User: The target is ribosomal protein L29, from the 50S subunit of Aquificaceae: MIDKSELGEEVLREIAGVGGSYGVKIELCLQELERLRRAIAYLRSRILRSRKFPAFSIRLCVRLRKRFYQVRERAREQRRYLIIYREALGLVKHTEVFEIYNIESYDPV

The starting nanobody is: QLQLVESGGGLVQAGGSMRLSCAASRNVEYLFMGWHRQAPGKQRELVAKIIVGGTNYADSVKGRFTISRDNTKNTVYLQMNSLKVEDTAVYYCAAVDYDDEPFYWGQGTQVTVSS

Here is the predicted structure of the unmutated complex.
């Protein structure tokens, strides 16, 4: 007689580990977004207070803003994968995922 | 491929006012934009700048000049009040797009302030 409960538990544990991996990847992206947001805000302040139109600082600010949008999109991609993974497990309500990982609140200004 | 066209320059008496326009070929809301000027025999200098979240001015024009933008018309303005003979120059619009790294310049518009 095969113990399907034991096999099912092992498979579920592996699947839960995958779900946790997506969460870690999202959190790393959000940490990077916060660091980028602070750097961009600093550069904008410097650009505004400069006596000239500082080409290097402006181009760096542009480059950091491009990186910000790339990281934010990567976070959204990982959140989509988390949602797909949850639906594969039979979970159909994802309100808490969007509340915990509110990527849309991050804006580089 | 951003194109900038300045207009609104001309002759004005000292103490007068003038508004320059810089029409862009696409949306200006997120551009780093500025007005520069070059008087005869002098180097080009920044007059005013506008970015998301703020404006700033050269000391020589603070309180007299105002930079603004109208995103519905893709246009940045320089309102120049209390004009002085020293403000006589060719005025240039410049921009950097957050999606594009090259500087873009207009062809310039002459402002002449007579005493």
């Amino acid at each position: 007689m095969i113990d399907k409960s034991e096999l099912g538990e092992e498979v579920l544990r592996e699947i839960a580990g995958v779900g946790g991996s997506y969460g870690v990847k999202i959190e790393l992206c959000l940490q990077e977004l916060e660091r980028l947001r602070r750097a961009i805000a600093y550069l904008r302040s410097r650009i505004l207070r400069s006596r000239k139109f500082p080409a290097f600082s402006i181009r760096l600010c542009v480059r950091l803003r491009k990186r910000f949008y790339q990281v934010r999109e990567r976070a959204r991609e990982q959140r989509r994968y988390l949602i797909i993974y949850r639906e594969a497990l039979g979970l159909v309500k994802h309100t808490e995922v969007f509340e915990i990982y509110n990527i849309e609140s991050y804006d580089p200004v | 491929q951003l194109q900038l066209v300045e207009s609104g320059g001309g002759l004005v008496q000292a103490g007068g006012s003038m508004r320059l326009s810089c029409a862009a070929s696409r949306n200006v809301e997120y551009l780093f934009m500025g007005w520069h000027r070059q008087a005869p025999g002098k180097q080009r200098e920044l007059v005013a700048k506008i970015i998301v979240g703020g404006t700033n001015y050269a000391d020589s024009v603070k309180g007299r000049f105002t930079i603004s933008r109208d995103n519905t018309k893709n246009t940045v303005y320089l309102q120049m009040n209390s004009l002085k003979v020293e403000d006589t120059a060719v005025y240039y619009c410049a921009a950097v797009d957050y999606d594009d790294e090259p500087f873009y310049w207009g062809q310039g518009t002459q402002v002449t302030v007579s005493s």

Where do they meet?

Reply: At a mostly helical site. Binder F32 and F103 cover a hydrophobic patch around target F53 and I58, bordered by arginines, while binder K49 and N56 hydrogen-bond to the target's backbone. All structures and outcomes here are computed, not measured. Numbering is sequential along each chain rather than by an antibody scheme. Mutations are always in the binder, and each round builds on the baseline, the best design so far.

User: Round 1 is M33I in CDR1 and G54A in CDR2. The old residues graze target F53 and L48, respectively. Is binding stronger or weaker?

Reply: Weaker, as predicted, so the start remains the baseline. No reliable pose emerges to explain why.

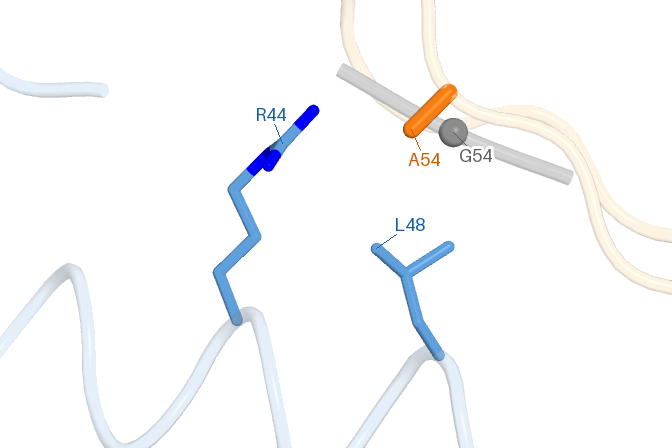
G54A near target R44 and L48, with the old side chain gray, the new one orange and target residues blue. Dashes in these pictures mark polar contacts in a single prediction; the discussion ignores those that don't recur across predictions.

User: Round 2 pairs M33L with V52D. M33 grazes target F53, and the backbone of V52, in CDR2, hydrogen-bonds to target R44. Harmful or helpful?

Reply: Helpful in the prediction, and both enter the baseline. D52 lies against target R44 and V109 and forms salt bridges with R44 and R65, while L33 has no lasting contact. Charge pairing probably outweighs contacts lost elsewhere, though neither mutation is tested alone.

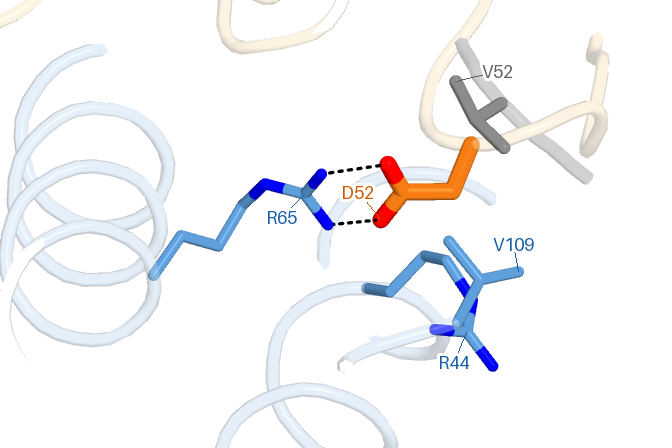
V52D with target R44, R65 and V109.

User: Round 3 combines F32A, I51P, D99G and F103P. On the target, F32 touches I47 and I58, I51 touches R44 and L48, D99 pairs with K66, and F103 covers F53, A55, I58 and R59. How does binding change?

Reply: Predicted binding erodes sharply, with no credible pose, and the baseline stays. Removing two aromatic rings probably hollows out the interface, and the prolines may distort the backbone.

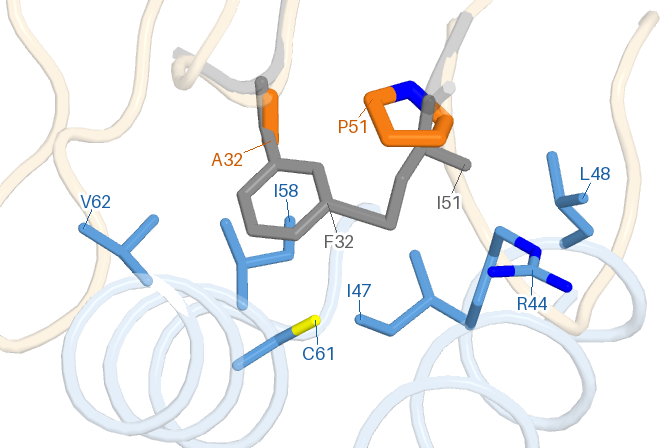
I51P and F32A overlaid on the earlier pose, with target R44, I47, L48 and I58.

User: Round 4 is I51V with Y98S. I51 rests on target R44 and L48, and Y98, in CDR3, on target V62. Improvement or liability?

Reply: A predicted liability, so it is dropped. Both side chains shrink, but the pose is too uncertain to show whether that matters.

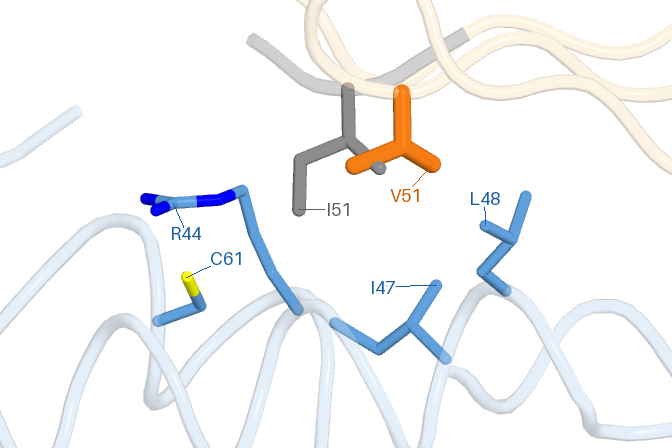
I51V with target R44, I47, L48 and C61.

User: Round 5 tries D97L and Y98S. D97 skims target V62, and Y98 sits against it. Is this a better binder?

Reply: No, a worse one in the model, and the baseline holds. S98 makes a backbone hydrogen bond to target R59, which may not repay the lost ring contact in this setting.

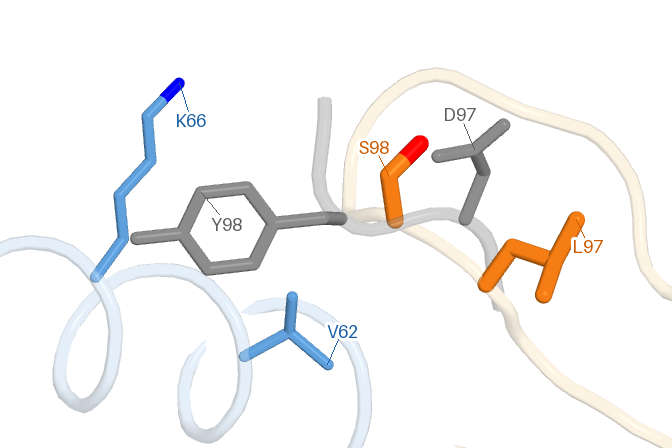
Y98S and D97L with target V62 and K66.

User: Round 6 makes L33V and I51V. L33 has no stable contact, while I51 meets target R44 and L48. Would binding get stronger?

Reply: No, it is expected to weaken, so the pair is set aside. Without a dependable pose, the cause is unclear.

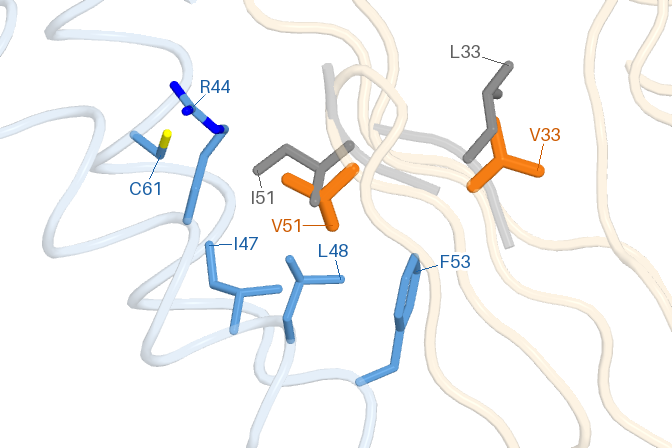
I51V and L33V with target R44, L48 and F53.

User: Round 7 joins I51V and D97L. I51 touches target R44 and L48, and D97 just reaches target V62. Stronger or weaker?

Reply: Weaker by prediction, leaving the baseline unchanged. The binder has no clear placement, so contacts offer no explanation.

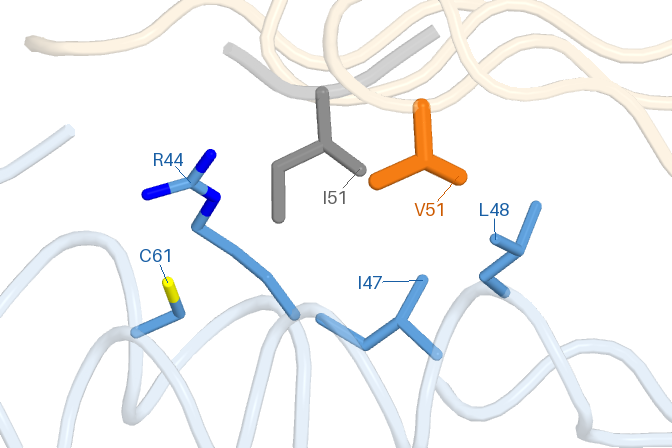
I51V beside target R44, I47 and L48.

User: Round 8 is F32M with F103D. F32 contacts target I47 and I58, and F103 spans target F53, A55, I58 and R59. Harmful or helpful?

Reply: Very harmful in the prediction, with no settled pose, and both are discarded. Flexible methionine may replace a ring poorly, and burying aspartate against hydrophobic residues is usually costly.

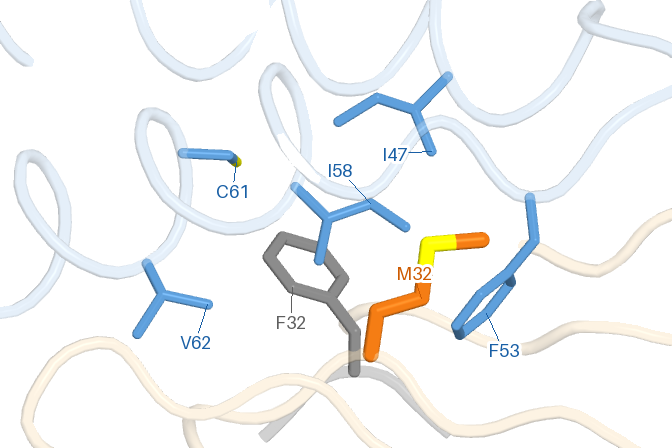
F32M with target I47, F53, I58, C61 and V62.

User: Round 9 combines I51V and G54A. I51 leans on target R44 and L48, and G54 brushes L48. What happens to binding?

Reply: Computed binding stays about the same, so the baseline stands. V51 keeps both contacts, and A54 settles against target L48. Binder K49 adds a hydrogen bond to that leucine's backbone, and V96 meets target I58. These gains may offset valine's smaller size.

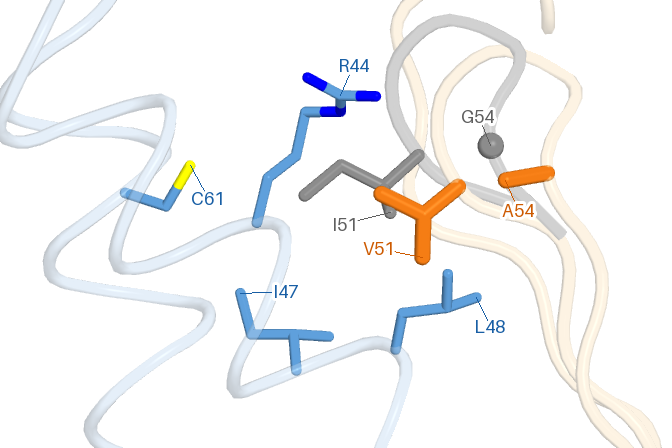
I51V and G54A with target R44, I47 and L48.

User: Round 10 is Y30F with D52T. Y30 grazes target R65, while D52 bridges target R44 and R65 and touches V109. Improvement or liability?

Reply: A large predicted liability, and neither is kept. No trustworthy pose results. Neutral threonine cannot form those salt bridges, a likely cause, though losing tyrosine's hydroxyl may contribute.

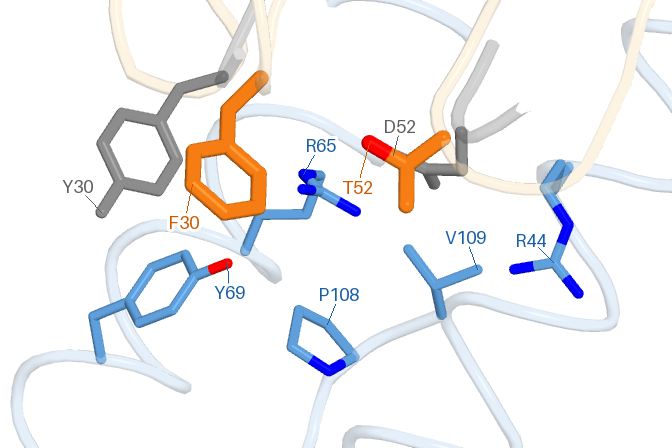
D52T and Y30F overlaid on the earlier pose, with target R44, R65 and V109.

User: Round 11 pairs Y30L with I51V. Y30 lightly touches target R65, and I51 lies on target R44 and L48. A better binder?

Reply: No, it is predicted to be worse, so the baseline stays. The pose is unresolved, and neither mutation can be singled out.

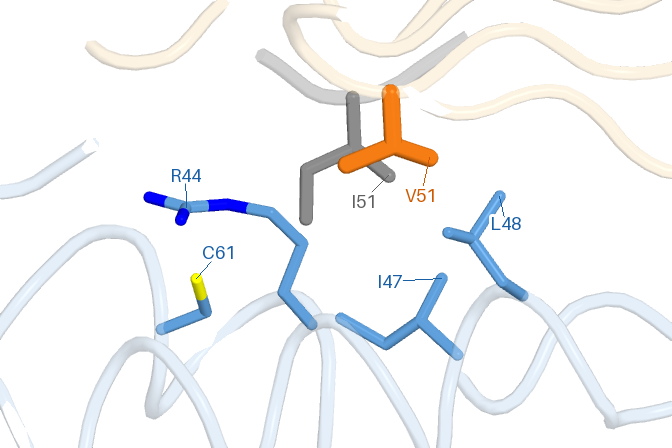
I51V near target R44, I47 and L48.

User: Round 12 tries E29L and Y98F. E29 has no regular partner, and Y98 rests on target V62. Would binding strengthen?

Reply: No, modelled binding weakens, and both are dropped. The loops lose polar groups, but there is no firm pose to link that to the result.

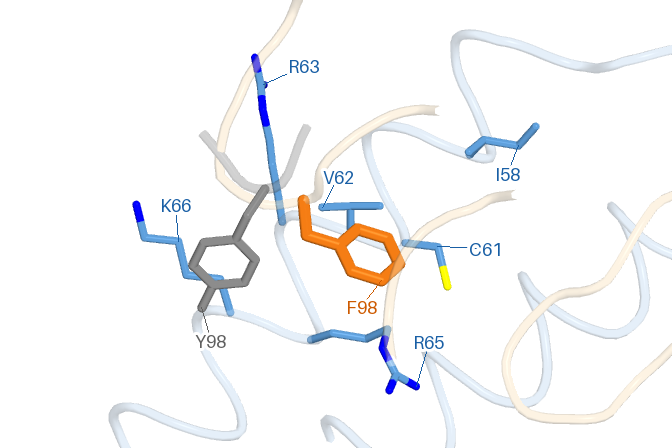
Y98F overlaid on the earlier pose, with target V62, R65 and K66.

User: Round 13 combines L33V, D97L, Y98S and P102K. L33 and P102 lack steady contacts, D97 skims target V62, and Y98 sits against it. Stronger or weaker?

Reply: Stronger in the prediction, and all four join the baseline. V33 and K102 make no lasting contact, L97 grazes target V62, and S98 grazes target V62 and R65. However, binder L31 now meets target C61 and R65, and K49 hydrogen-bonds to target L48's backbone. Since D97L with Y98S loses in round 5, adding L33V, P102K or both makes the difference, perhaps by repositioning the loops.

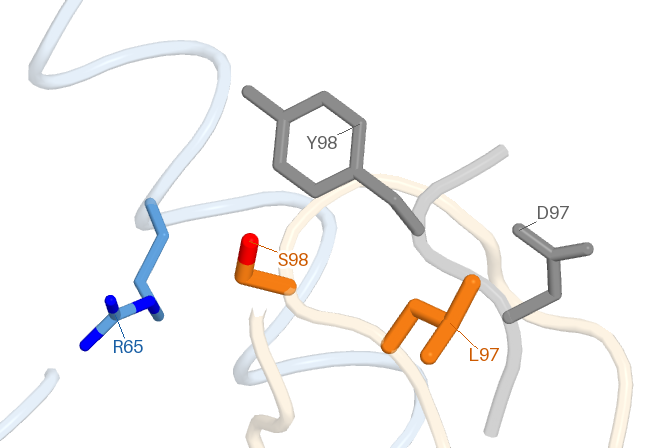
Y98S and D97L near target R65, with the old binder overlaid on the new pose.

User: Round 14 is L97F with F103W. L97 brushes target V62, and F103 covers target F53, A55, I58 and R59. Harmful or helpful?

Reply: Harmful, the model suggests, so the baseline holds. F97 finds no steady partner, W103 keeps only target F53 and I58, and binder D99 loses a backbone hydrogen bond to target K66. Tryptophan may be too bulky to sit as phenylalanine does.

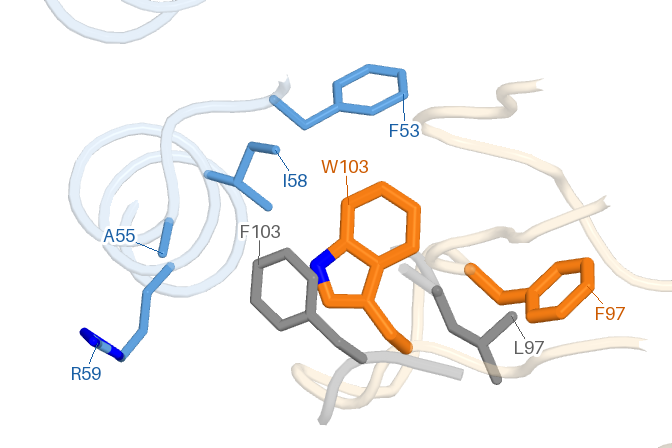
F103W and L97F with target F53, A55, I58 and R59.

User: Round 15 makes L31P and G54A. L31 contacts target C61, V62 and R65, and G54 grazes target L48. How does binding change?

Reply: Predicted binding gets a boost, and both carry forward. P31 only skims target R65, but binder F32 gains target C61 and V62, A54 rests on target L48, and L46 reaches target K52. A salt bridge to target R51 and a backbone hydrogen bond to target K66 disappear. Proline may stiffen CDR1 and seat F32 better, while alanine adds a little hydrophobic surface.

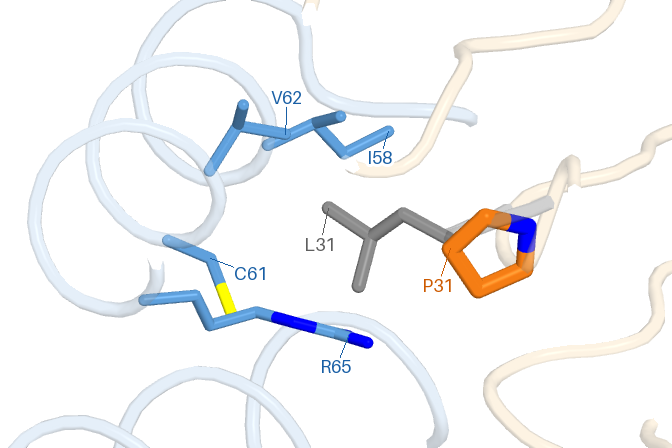
L31P with target I58, C61, V62 and R65.

User: Round 16 is V33L, D52V, A54S and D100S. On the target, V33 grazes F53, D52 bridges R44 and R65 and touches V109, A54 meets L48, and D100 skims V62. Improvement or liability?

Reply: A severe liability in the prediction, with no convincing pose, so none is kept. Losing the aspartate's salt bridges is a plausible cause, although the other mutations may share the blame.

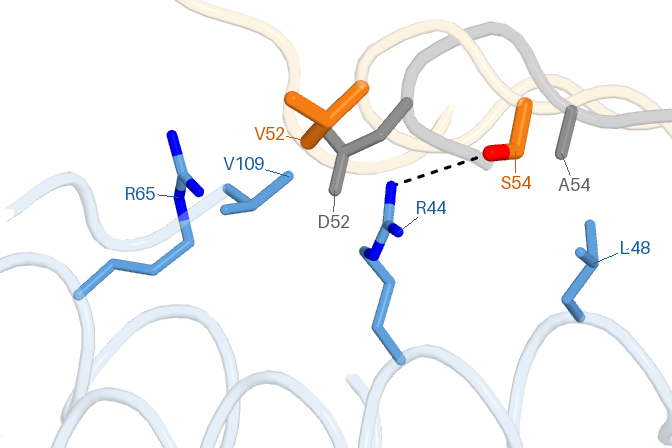
D52V and A54S with target R44, L48, R65 and V109.

User: Round 17 restores two starting residues through V33M and L97D. V33 just reaches target F53, and L97 target V62. A better binder?

Reply: No, a worse one as modelled, and the baseline stands. M33 has no stable contact, and D97 grazes target V62. Binder E29 gains a salt bridge to target R65, and P31 and V96 reach target V62, but F32 loses target C61 and V62, and L46 loses target K52. The effect is probably indirect, through shifted packing.

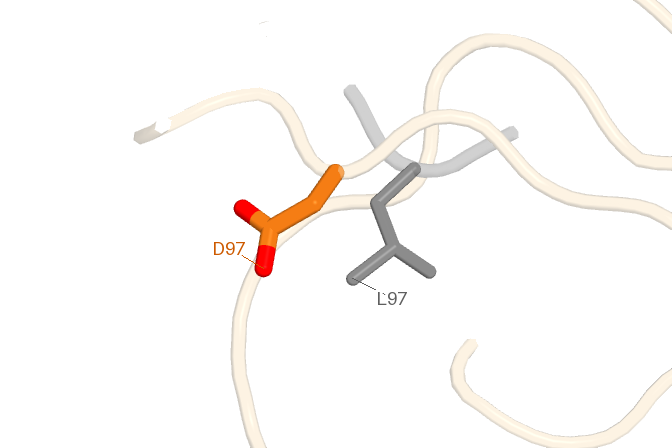
L97D, with no target residue close enough to draw.

User: Round 18 pairs I51V with G53S. I51 now sits on target I47 and L48, and G53 has no steady partner. Would binding get stronger?

Reply: Yes, it is predicted to, and this becomes the baseline. V51 contacts target R44 and L48, while S53 makes no lasting contact. That hardly explains the gain, though serine might restrain CDR2 beside D52.

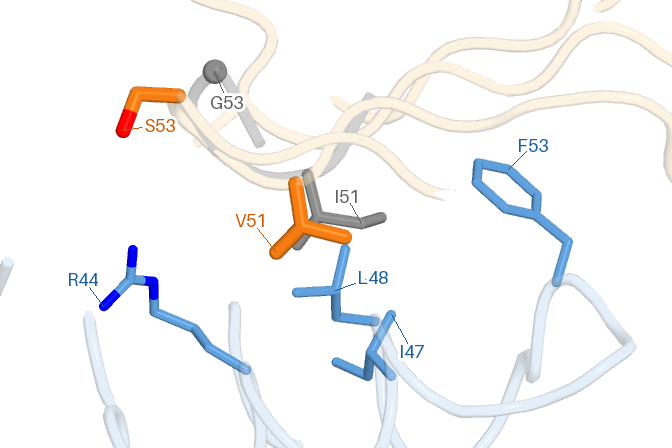
I51V and G53S with target R44, I47, L48 and F53.

User: Round 19 is P31A with D52E. P31 brushes target R65, while D52 bridges target R44 and R65 and touches V109. Stronger or weaker?

Reply: Far weaker by prediction, so the baseline stays. A31 has no steady contact, and E52 keeps target V109 and the R65 salt bridge but loses R44. Glutamate may be too long to engage both arginines, and removing proline may also loosen CDR1.

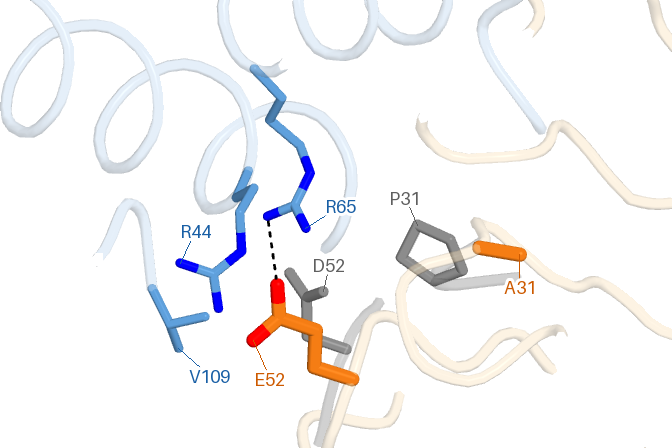
D52E and P31A with target R44, R65 and V109.

User: Which design comes out best?

Reply: The one from round 18: QLQLVESGGGLVQAGGSMRLSCAASRNVEYPFVGWHRQAPGKQRELVAKIVDSATNYADSVKGRFTISRDNTKNTVYLQMNSLKVEDTAVYYCAAVLSDDEKFYWGQGTQVTVSS

It carries L31P, M33V, I51V, V52D, G53S, G54A, D97L, Y98S and P102K. Its predicted binding is far better than the start's, and its interface is modelled with confidence.

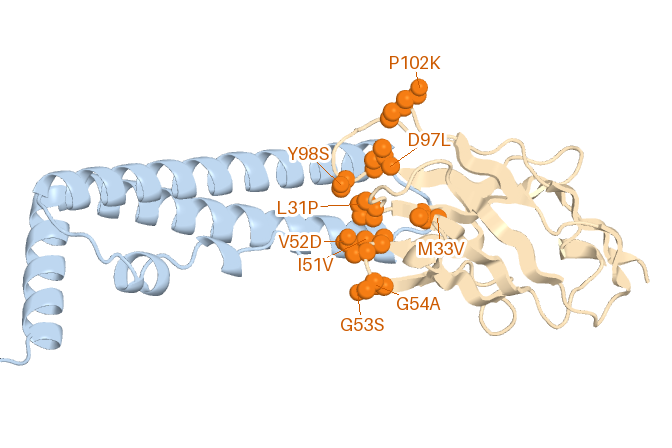
The final complex, with the target pale blue, the binder pale orange and side chains that differ from the start as orange spheres.

User: What does this target want from a binder?

Reply: The predictions favor phenylalanines at binder positions 32 and 103, covering the patch around target F53 and I58, with framework H36 and L46 also meeting F53. They favor a short acidic side chain, D52, between target R44 and R65, and compact hydrophobic residues at 51 and 54 against target L48. Binder K49 and N56 hydrogen-bond to the target's backbone, and E101 pairs with target R63, though no round varies these three.

They disfavor designs that replace either phenylalanine, or that neutralize or lengthen D52, although each such mutation comes with others. Predicted binding also depends on context: I51V, G54A, D97L and Y98S all appear in both gains and losses, so they are best judged together with the loop residues around them.